# Mutating a minibinder against a DUF4242 domain-containing protein

Target, a DUF4242 domain-containing protein from Flavobacteriaceae: MKDVKAMAAIVMVMMFCSISGQAQEAKTKQELKTYLIERDIPNAGQLNQEELEGISKKSCSVLETMTDIEWVNSYVMDNKVYCLYRATTPELINQHAKDAGFPVTSIMEIGSVIGPKTAN

Starting design, a 68-residue minibinder: STREKLEQYERLVKEMLEQHKDALEENGGGAEAEELFAAENPMFKYFRRQRKIAEERLKEEEAEEGAQ

Computed backbone of the complex, before any changes:
Amino acid sequence: MKDVKAMAAIVMVMMFCSISGQAQEAKTKQELKTYLIERDIPNAGQLNQEELEGISKKSCSVLETMTDIEWVNSYVMDNKVYCLYRATTPELINQHAKDAGFPVTSIMEIGSVIGPKTAN
Amino acid sequence: STREKLEQYERLVKEMLEQHKDALEENGGGAEAEELFAAENPMFKYFRRQRKIAEERLKEEEAEEGAQ
């Protein structure tokens, strides 16, 4: 009993923020594409841990109201943030950005991802 | 530069206020509504903080130039 509700809440949040599991396959049939989002944020490298946590929580909170969009990772640099999202259209990325208060400099579709495993 | 960064933060703050103008007006507008918005929007809160820091630094730089 402990936390069937707590586990369900965690799973729902994880499903919207970083899910790659089997629960997502349920009723969604639309093809997700991968996008790289460039965000010009002056002094982004000076964001402290509390600020990064707050920004992350805001992103997840907005995603709870959306479908067909998934946040994968974000990479914070000195004056930029690059974000990886999966979504059916870039309009969902723009809507998420508006609702979360994140600037968008560009949205680029990623066609392929390669790495050491691709050499096999 | 400090002035270029200040201008960037000013634009970012202004754009977010405009994007959310209707919600701010429903909360009465003004400083109180803006504080409620900042409490709910961490990136906006960060841009305001960085704007303030850049303003202070620019004042220090101008005072140093005047002392030469």

The site on the target included a stretch from Asp40 to Asn43, nearby Leu47, a helix bearing Glu51, Gly54, Ile55 and Lys58, and a segment running from helical Lys98 into a loop at Gly101, Phe102 and Pro103. The binder's first helix lay along target Pro42 and Asn43 and reached toward Lys98, while its third helix faced target Ile41, Leu47 and the Glu51 helix. Both chains had a proline at position 42.

All structures and binding outcomes here were predictions from a modelled interface, not measurements. Each candidate added binder mutations to the working design, the best at that point, and was compared with it.

## 1. p.Gln8Glu and p.Met16Ser

With p.Gln8Glu and p.Met16Ser, both in the first helix, predicted affinity decreased. Binder Glu8 rested against target Pro42 as the glutamine had, but the short Ser16 gave up methionine's contact with target Gly101. Binder Phe47 also lost target Ile41. Reduced packing was a plausible cause, although the added negative charge could have contributed.

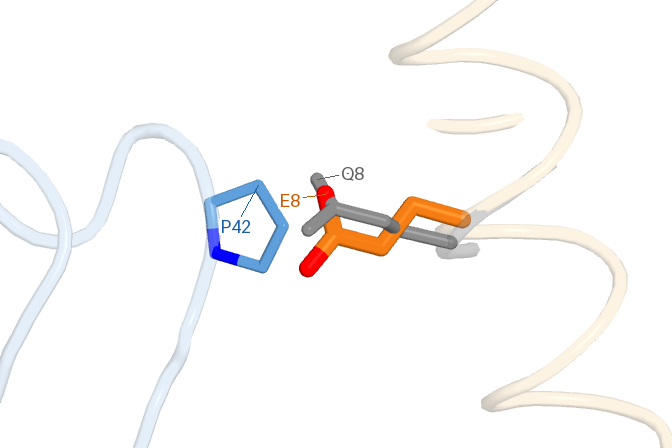
Close-up of p.Gln8Glu beside target Pro42, with the old side chain in gray, the new one in orange and the target in blue. Only one of the repeated predictions is pictured each time, with dashes for its possible hydrogen bonds; the text counts only contacts that most of the models share.

## 2. p.Lys5Arg and p.Phe47Tyr

The pair p.Lys5Arg and p.Phe47Tyr left predicted affinity about the same. Binder Arg5 touched target Asn43 without lysine's hydrogen bond, and Tyr47 only grazed target Pro103, whereas phenylalanine had met both it and Ile41. Binder Leu12 and His20 also lost contacts. Perhaps in compensation, binder Tyr46 reached target Ile41 and bonded to the target's Pro42 backbone. The starting design was retained.

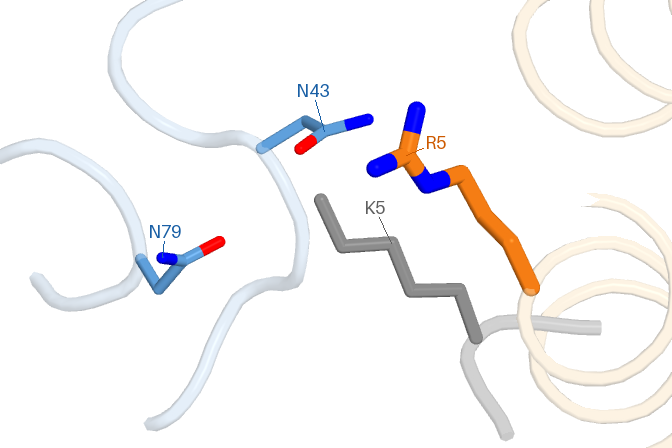
The p.Lys5Arg mutation with target Asn43 and Asn79.

## 3. p.Tyr9Phe and p.Gln19Asp

This candidate carried p.Tyr9Phe and p.Gln19Asp, and predicted affinity increased. Removing the hydroxyl at binder position 9 removed hydrogen bonds to target Asn43 and the Pro42 backbone, but the ring stayed against that proline. Binder Tyr46 now bonded to the same backbone, suggesting that the hydroxyl was dispensable. Binder Asp19, like glutamine, only brushed target Lys98. Neither mutation could be credited alone, and both entered the working design.

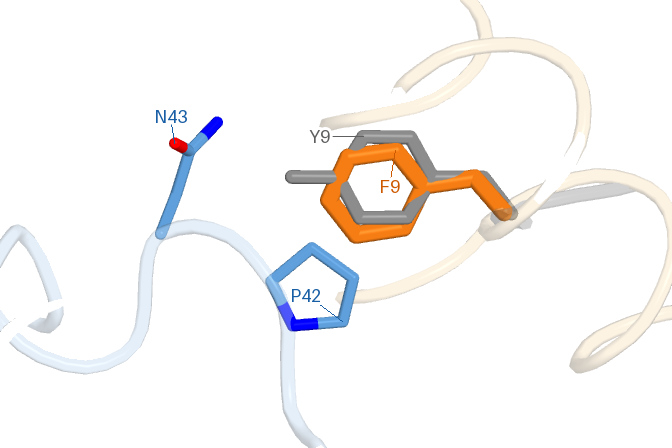
The p.Tyr9Phe mutation beside target Pro42 and Asn43.

## 4. p.Lys5Glu and p.Tyr46Ala

After p.Lys5Glu and p.Tyr46Ala, predicted affinity decreased sharply. Binder Tyr46 had covered target Leu47 and Glu51 and bonded to the backbone of target Pro42 and Asn43; alanine kept only the Glu51 contact. Binder Glu5 still bonded to target Asn43 but lost lysine's packing there and its bond to target Asn79. Removing the large ring probably left the site poorly filled.

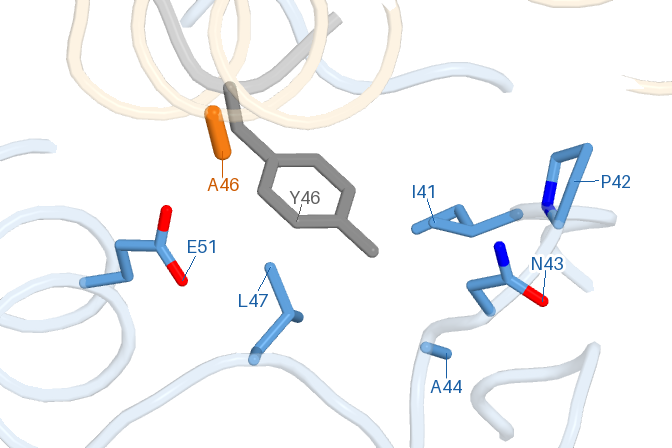
The p.Tyr46Ala mutation among target Pro42, Asn43, Leu47 and Glu51.

## 5. p.Phe9Leu and p.Tyr46Phe

Combining p.Phe9Leu with p.Tyr46Phe increased predicted affinity. Binder Leu9 preserved the contact with target Pro42, so that contact needed no aromatic ring. Binder Phe46 lost tyrosine's hydrogen bonds but lay against target Asn43, Leu47 and Glu51, and binder Gln50 added packing against target Asn43. Nonpolar fit appeared to matter more here than the hydroxyl. This candidate became the working design.

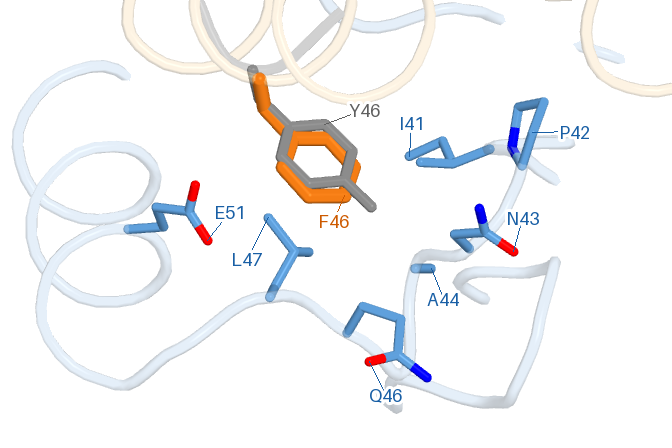
The p.Tyr46Phe mutation with target Asn43, Leu47 and Glu51.

## 6. p.Phe46Tyr and p.Arg49Lys

With p.Phe46Tyr and p.Arg49Lys in the third helix, predicted affinity was essentially unchanged. Binder Tyr46 regained a bond to the backbone of target Asn43, and binder Lys49 formed a salt bridge to target Glu51 just as arginine had. Both mutations conserved the main chemistry, a ring and a positive charge, which likely explained the tie. Neither was kept from this candidate.

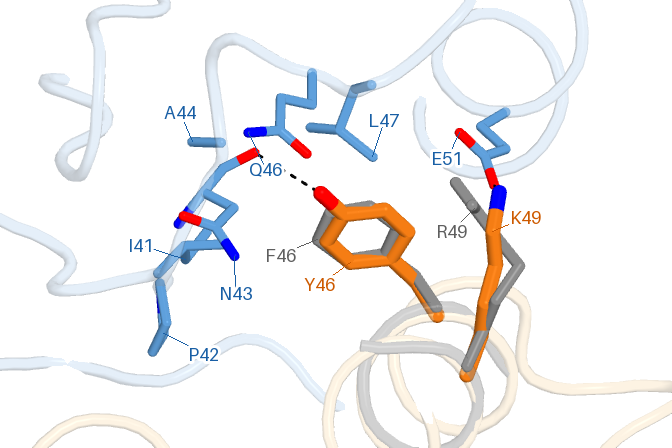
The p.Phe46Tyr and p.Arg49Lys mutations near target Asn43, Leu47 and Glu51.

## 7. p.Met16Ser and p.Phe46Thr

Introducing p.Met16Ser and p.Phe46Thr decreased predicted affinity. Binder Ser16 again failed to hold target Gly101, and Thr46 touched target Leu47 but no longer Asn43 or Glu51. Binder Asp19 also came away from target Lys98. Both new side chains were small and polar, and probably covered too little of the target.

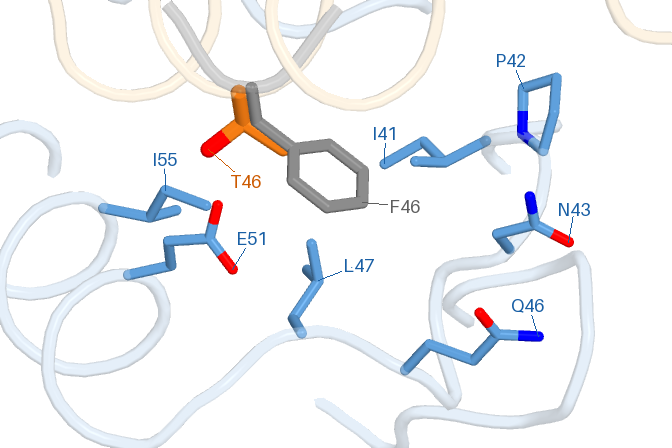
The p.Phe46Thr mutation beside target Asn43, Leu47 and Glu51.

## 8. p.Gln8Met and p.Leu12Met

The mutations p.Gln8Met and p.Leu12Met brought a decrease in predicted affinity. Binder Met8 kept target Pro42 and added Asp40, while Met12 met target Pro42 and Pro103 as leucine had. These contacts did not explain the decrease; touching more of the target was no guarantee of a better prediction.

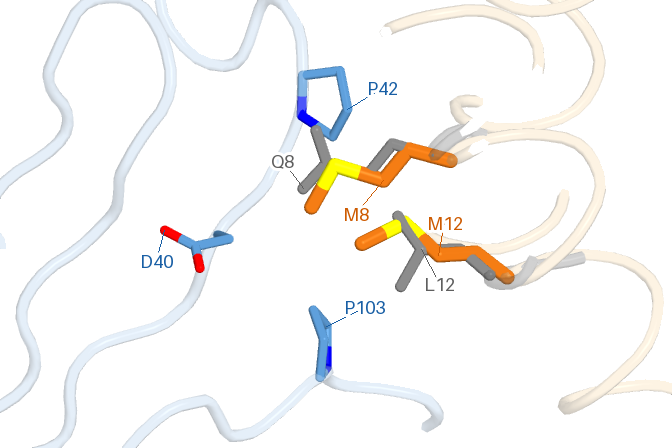
The p.Leu12Met and p.Gln8Met mutations with target Asp40, Pro42 and Pro103.

## 9. p.Lys5Arg and p.Phe46Glu

For p.Lys5Arg with p.Phe46Glu, the decrease in predicted affinity was large. Binder Glu46 still touched target Leu47, but placed a negative charge beside target Glu51, and binder Arg49 lost its salt bridge to that residue. Repulsion and the missing ring were likely causes. Binder Arg5 also traded lysine's hold on target Asn43 for contact with target Pro42.

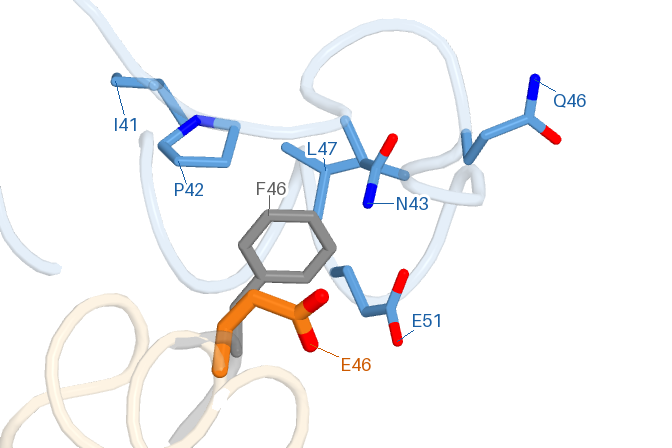
The p.Phe46Glu mutation near target Leu47 and Glu51.

## 10. p.Leu12Val and p.Phe46Leu

When p.Leu12Val and p.Phe46Leu were combined, predicted affinity decreased greatly. The binder could not be placed reliably, so its new contacts were unknown. Binder Leu12 had spanned target Pro42 and Pro103, and Phe46 had covered target Asn43, Leu47 and Glu51. Shrinking both may have loosened two helices' grip at once, even though the replacements were hydrophobic.

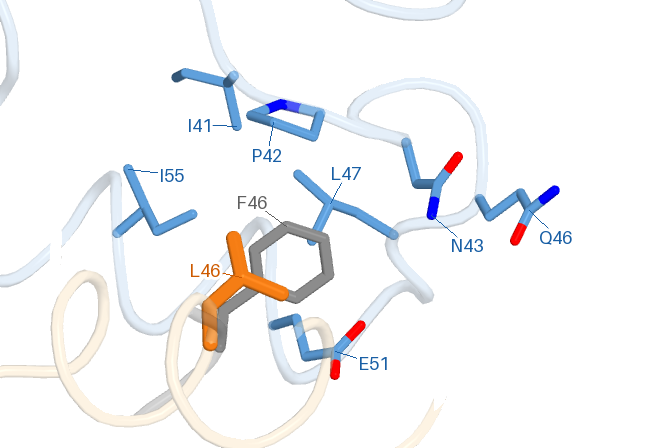
The p.Phe46Leu mutation with target Asn43, Leu47 and Glu51.

## 11. p.Gln8Leu and p.Pro42Gln

Together, p.Gln8Leu and p.Pro42Gln decreased predicted affinity steeply. No dependable model of the complex emerged. The binder's Pro42, at the start of its third helix, had nestled against target Gly54, Ile55 and Lys58, and Gln8 had touched the target's Pro42. A compact proline plausibly suited the shallow surface at the glycine better than a long polar side chain, but its role was not isolated.

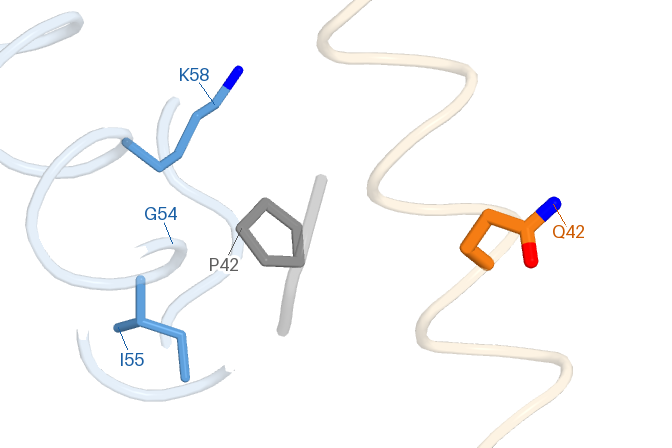
The p.Pro42Gln variant laid onto the earlier design's pose, with target Gly54, Ile55 and Lys58.

## 12. p.Gln8Arg and p.Leu12Ile

The candidate bearing p.Gln8Arg and p.Leu12Ile showed a large decrease in predicted affinity. Both binder positions still touched target Pro42, but Ile12 lost target Pro103 and binder Asp19 lost target Lys98. Isoleucine branches closer to the backbone than leucine and may have fitted less well between the prolines, though the contacts only partly accounted for so large an effect.

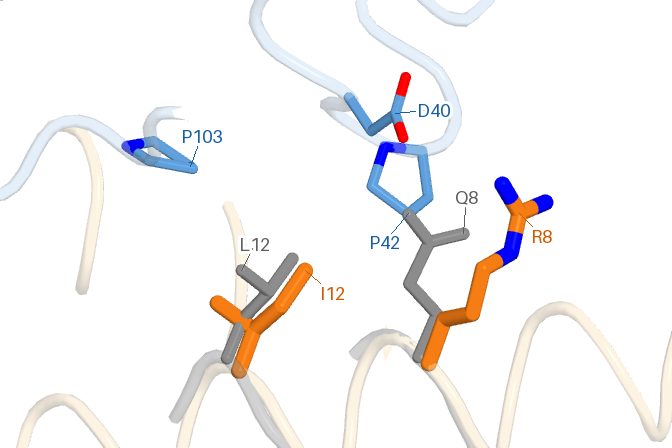
The p.Leu12Ile and p.Gln8Arg mutations beside target Asp40, Pro42 and Pro103.

## 13. p.Leu9Val and p.Phe46Tyr

With p.Leu9Val and p.Phe46Tyr, predicted affinity decreased. Binder Val9 scarcely reached target Pro42, where leucine had sat. Binder Tyr46 kept target Leu47 and Glu51, added Ile41 and bonded to the target's Pro42 and Asn43 backbone. Since tyrosine had been tolerated in candidate 6, the shorter side chain at position 9 was the likelier cause.

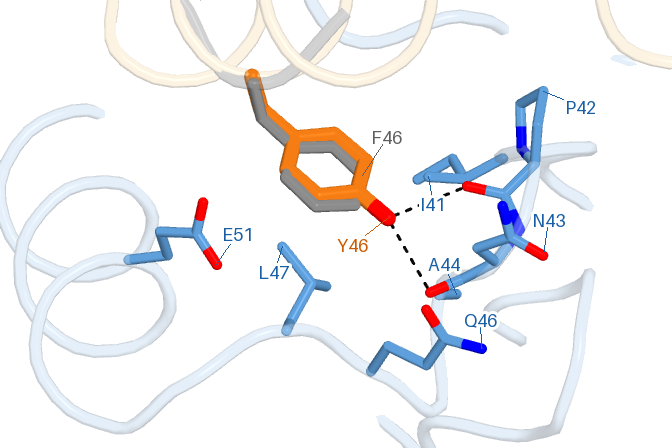
The p.Phe46Tyr mutation among target Ile41, Pro42, Asn43, Leu47 and Glu51.

## 14. p.Phe46Pro and p.Phe47Asn

The adjacent mutations p.Phe46Pro and p.Phe47Asn greatly decreased predicted affinity. The modelled placement was too uncertain to assign contacts. The two binder rings had together covered target Ile41, Asn43, Leu47, Glu51 and Pro103. Losing them presumably removed much of the nonpolar interface, and a proline inside the third helix may also have distorted it.

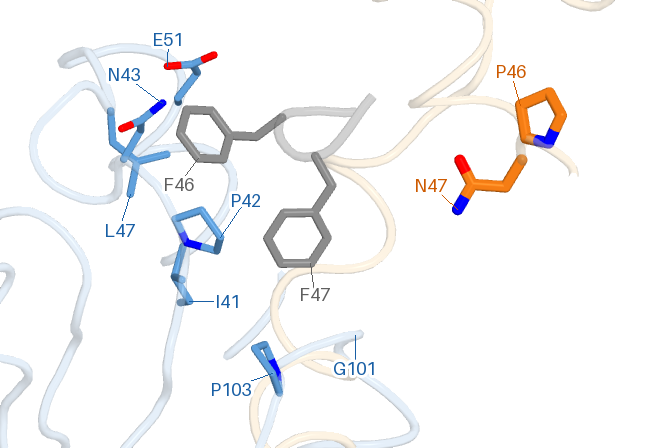
The p.Phe46Pro and p.Phe47Asn variant laid onto the earlier design's pose, with target Ile41, Leu47, Glu51 and Pro103.

## 15. p.Leu12Asn and p.Arg49Lys

After p.Leu12Asn and p.Arg49Lys, predicted affinity increased. Binder Asn12 gave up target Pro42, kept Pro103 and hydrogen-bonded to the backbone of target Asp40, a strand residue. Binder Lys49 maintained the salt bridge to target Glu51. Elsewhere, binder Lys5 and Gln8 gained contacts with target Pro42 and Asp40, respectively, and binder Asn41 bonded to target Lys58.

An amide pairing with the target backbone was a plausible source of the gain, given that Lys49 had appeared in the neutral candidate 6, but neither mutation was tested alone. Both passed into the working design.

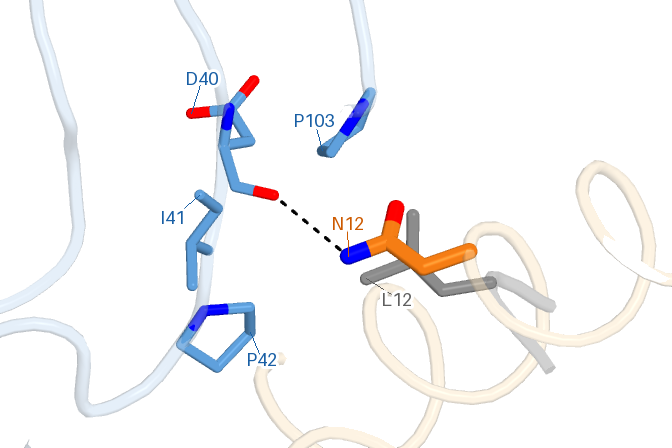
The p.Leu12Asn mutation with target Asp40, Ile41, Pro42 and Pro103.

## 16. p.Met16Asn and p.Arg48Leu

Under p.Met16Asn and p.Arg48Leu, predicted affinity held roughly steady. Binder Asn16 retained methionine's contact with target Gly101 and added a bond to its backbone, which may explain why it seemed better tolerated than serine. Binder position 48 made no lasting target contact before or after. The working design stayed as it was.

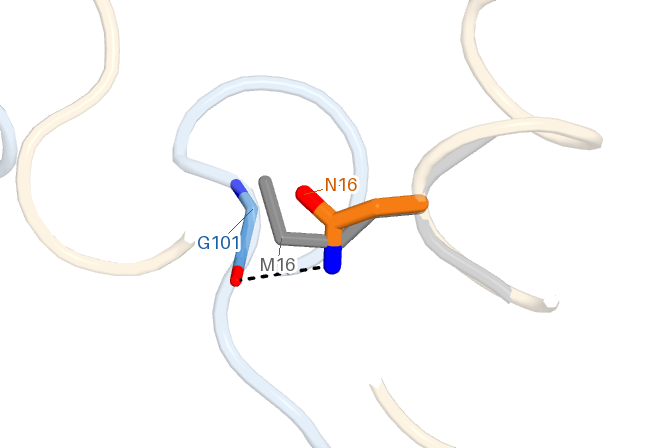
The p.Met16Asn mutation beside target Gly101.

## 17. p.Asn12Phe and p.Glu40Met

Pairing p.Asn12Phe with p.Glu40Met decreased predicted affinity sharply. The binder shifted, and neither new residue held on to the target. Binder position 12 lost target Asp40 and Pro103, while position 40, in the second helix, lost its backbone bond to target Lys58. Hydrogen bonds from binder His20 and Asn41 also disappeared. The ring may have been too bulky for the space asparagine had occupied.

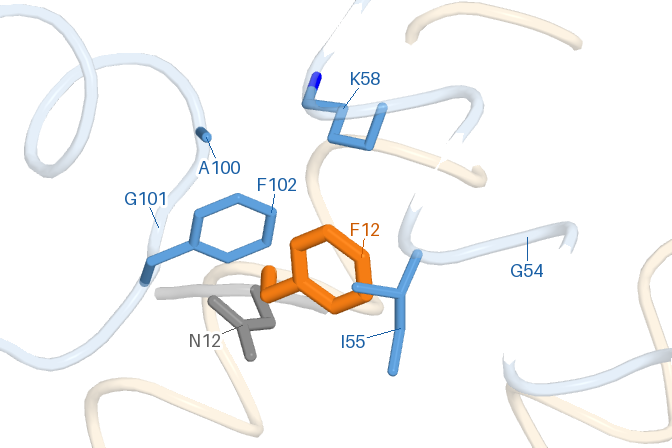
The p.Asn12Phe mutation, with the old binder laid onto the new pose, and target Ile55, Lys58, Gly101 and Phe102.

## 18. p.Leu9Ser and p.Gln50Leu

This candidate carried p.Leu9Ser and p.Gln50Leu, and predicted affinity decreased by a wide margin. Binder Ser9 made only glancing contact with target Pro42. Binder Leu50 lay against target Asn43 and Leu47 but could not replace glutamine's hydrogen bond to that asparagine. The binder moved, losing bonds from its Lys5, His20 and Asn41. Weaker packing and lost polar anchoring probably both contributed.

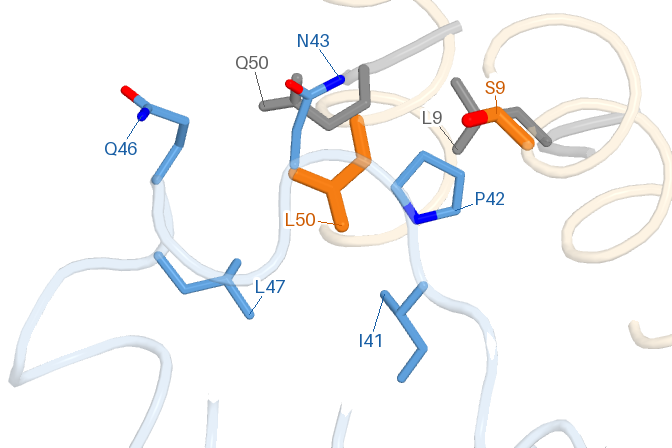
The p.Gln50Leu and p.Leu9Ser mutations near target Pro42, Asn43 and Leu47.

## The final design and what the predictions favored

Candidate 15 was the best overall: STREKLEQLERNVKEMLEDHKDALEENGGGAEAEELFAAENPMFKFFRKQRKIAEERLKEEEAEEGAQ

It differed from the start by p.Tyr9Leu, p.Leu12Asn, p.Gln19Asp, p.Tyr46Phe and p.Arg49Lys, which together greatly increased predicted affinity. Its interface was modelled with confidence.

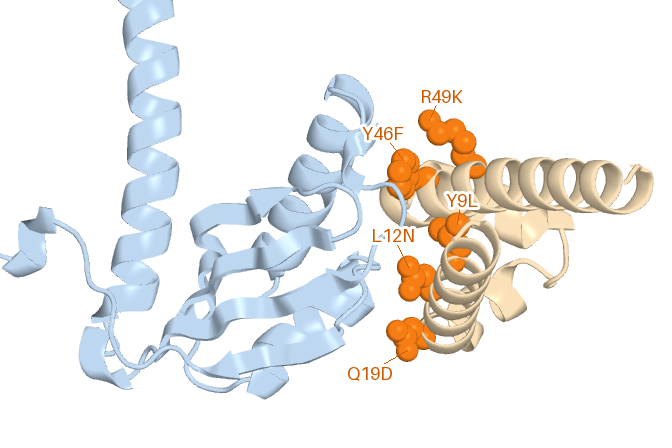
The whole final complex, with the target in pale blue, the binder in pale orange and side chains that differ from the start as orange spheres.

Because mutations came in pairs, preferences at single positions remained inferences. On the binder's third helix, the predictions favored a nonpolar core: compact Pro42 against target Gly54 and Ile55, Met43 and Phe47 around target Ile41, and phenylalanine or tyrosine at position 46 over target Leu47 and Glu51. On the first helix, they favored leucine at 9 against target Pro42, asparagine at 12 to reach the target's Asp40 backbone and Pro103, and a side chain at 16 long enough to meet target Gly101.

Around that core, the favored designs kept a positive charge at binder position 49 for target Glu51, hydrogen bonds from binder Lys5 and Gln50 to target Asn43, and glutamine at binder position 8. The predictions argued against small, acidic or helix-breaking residues at binder position 46, valine or serine at 9, serine at 16, and beta-branched or bulky aromatic residues at 12.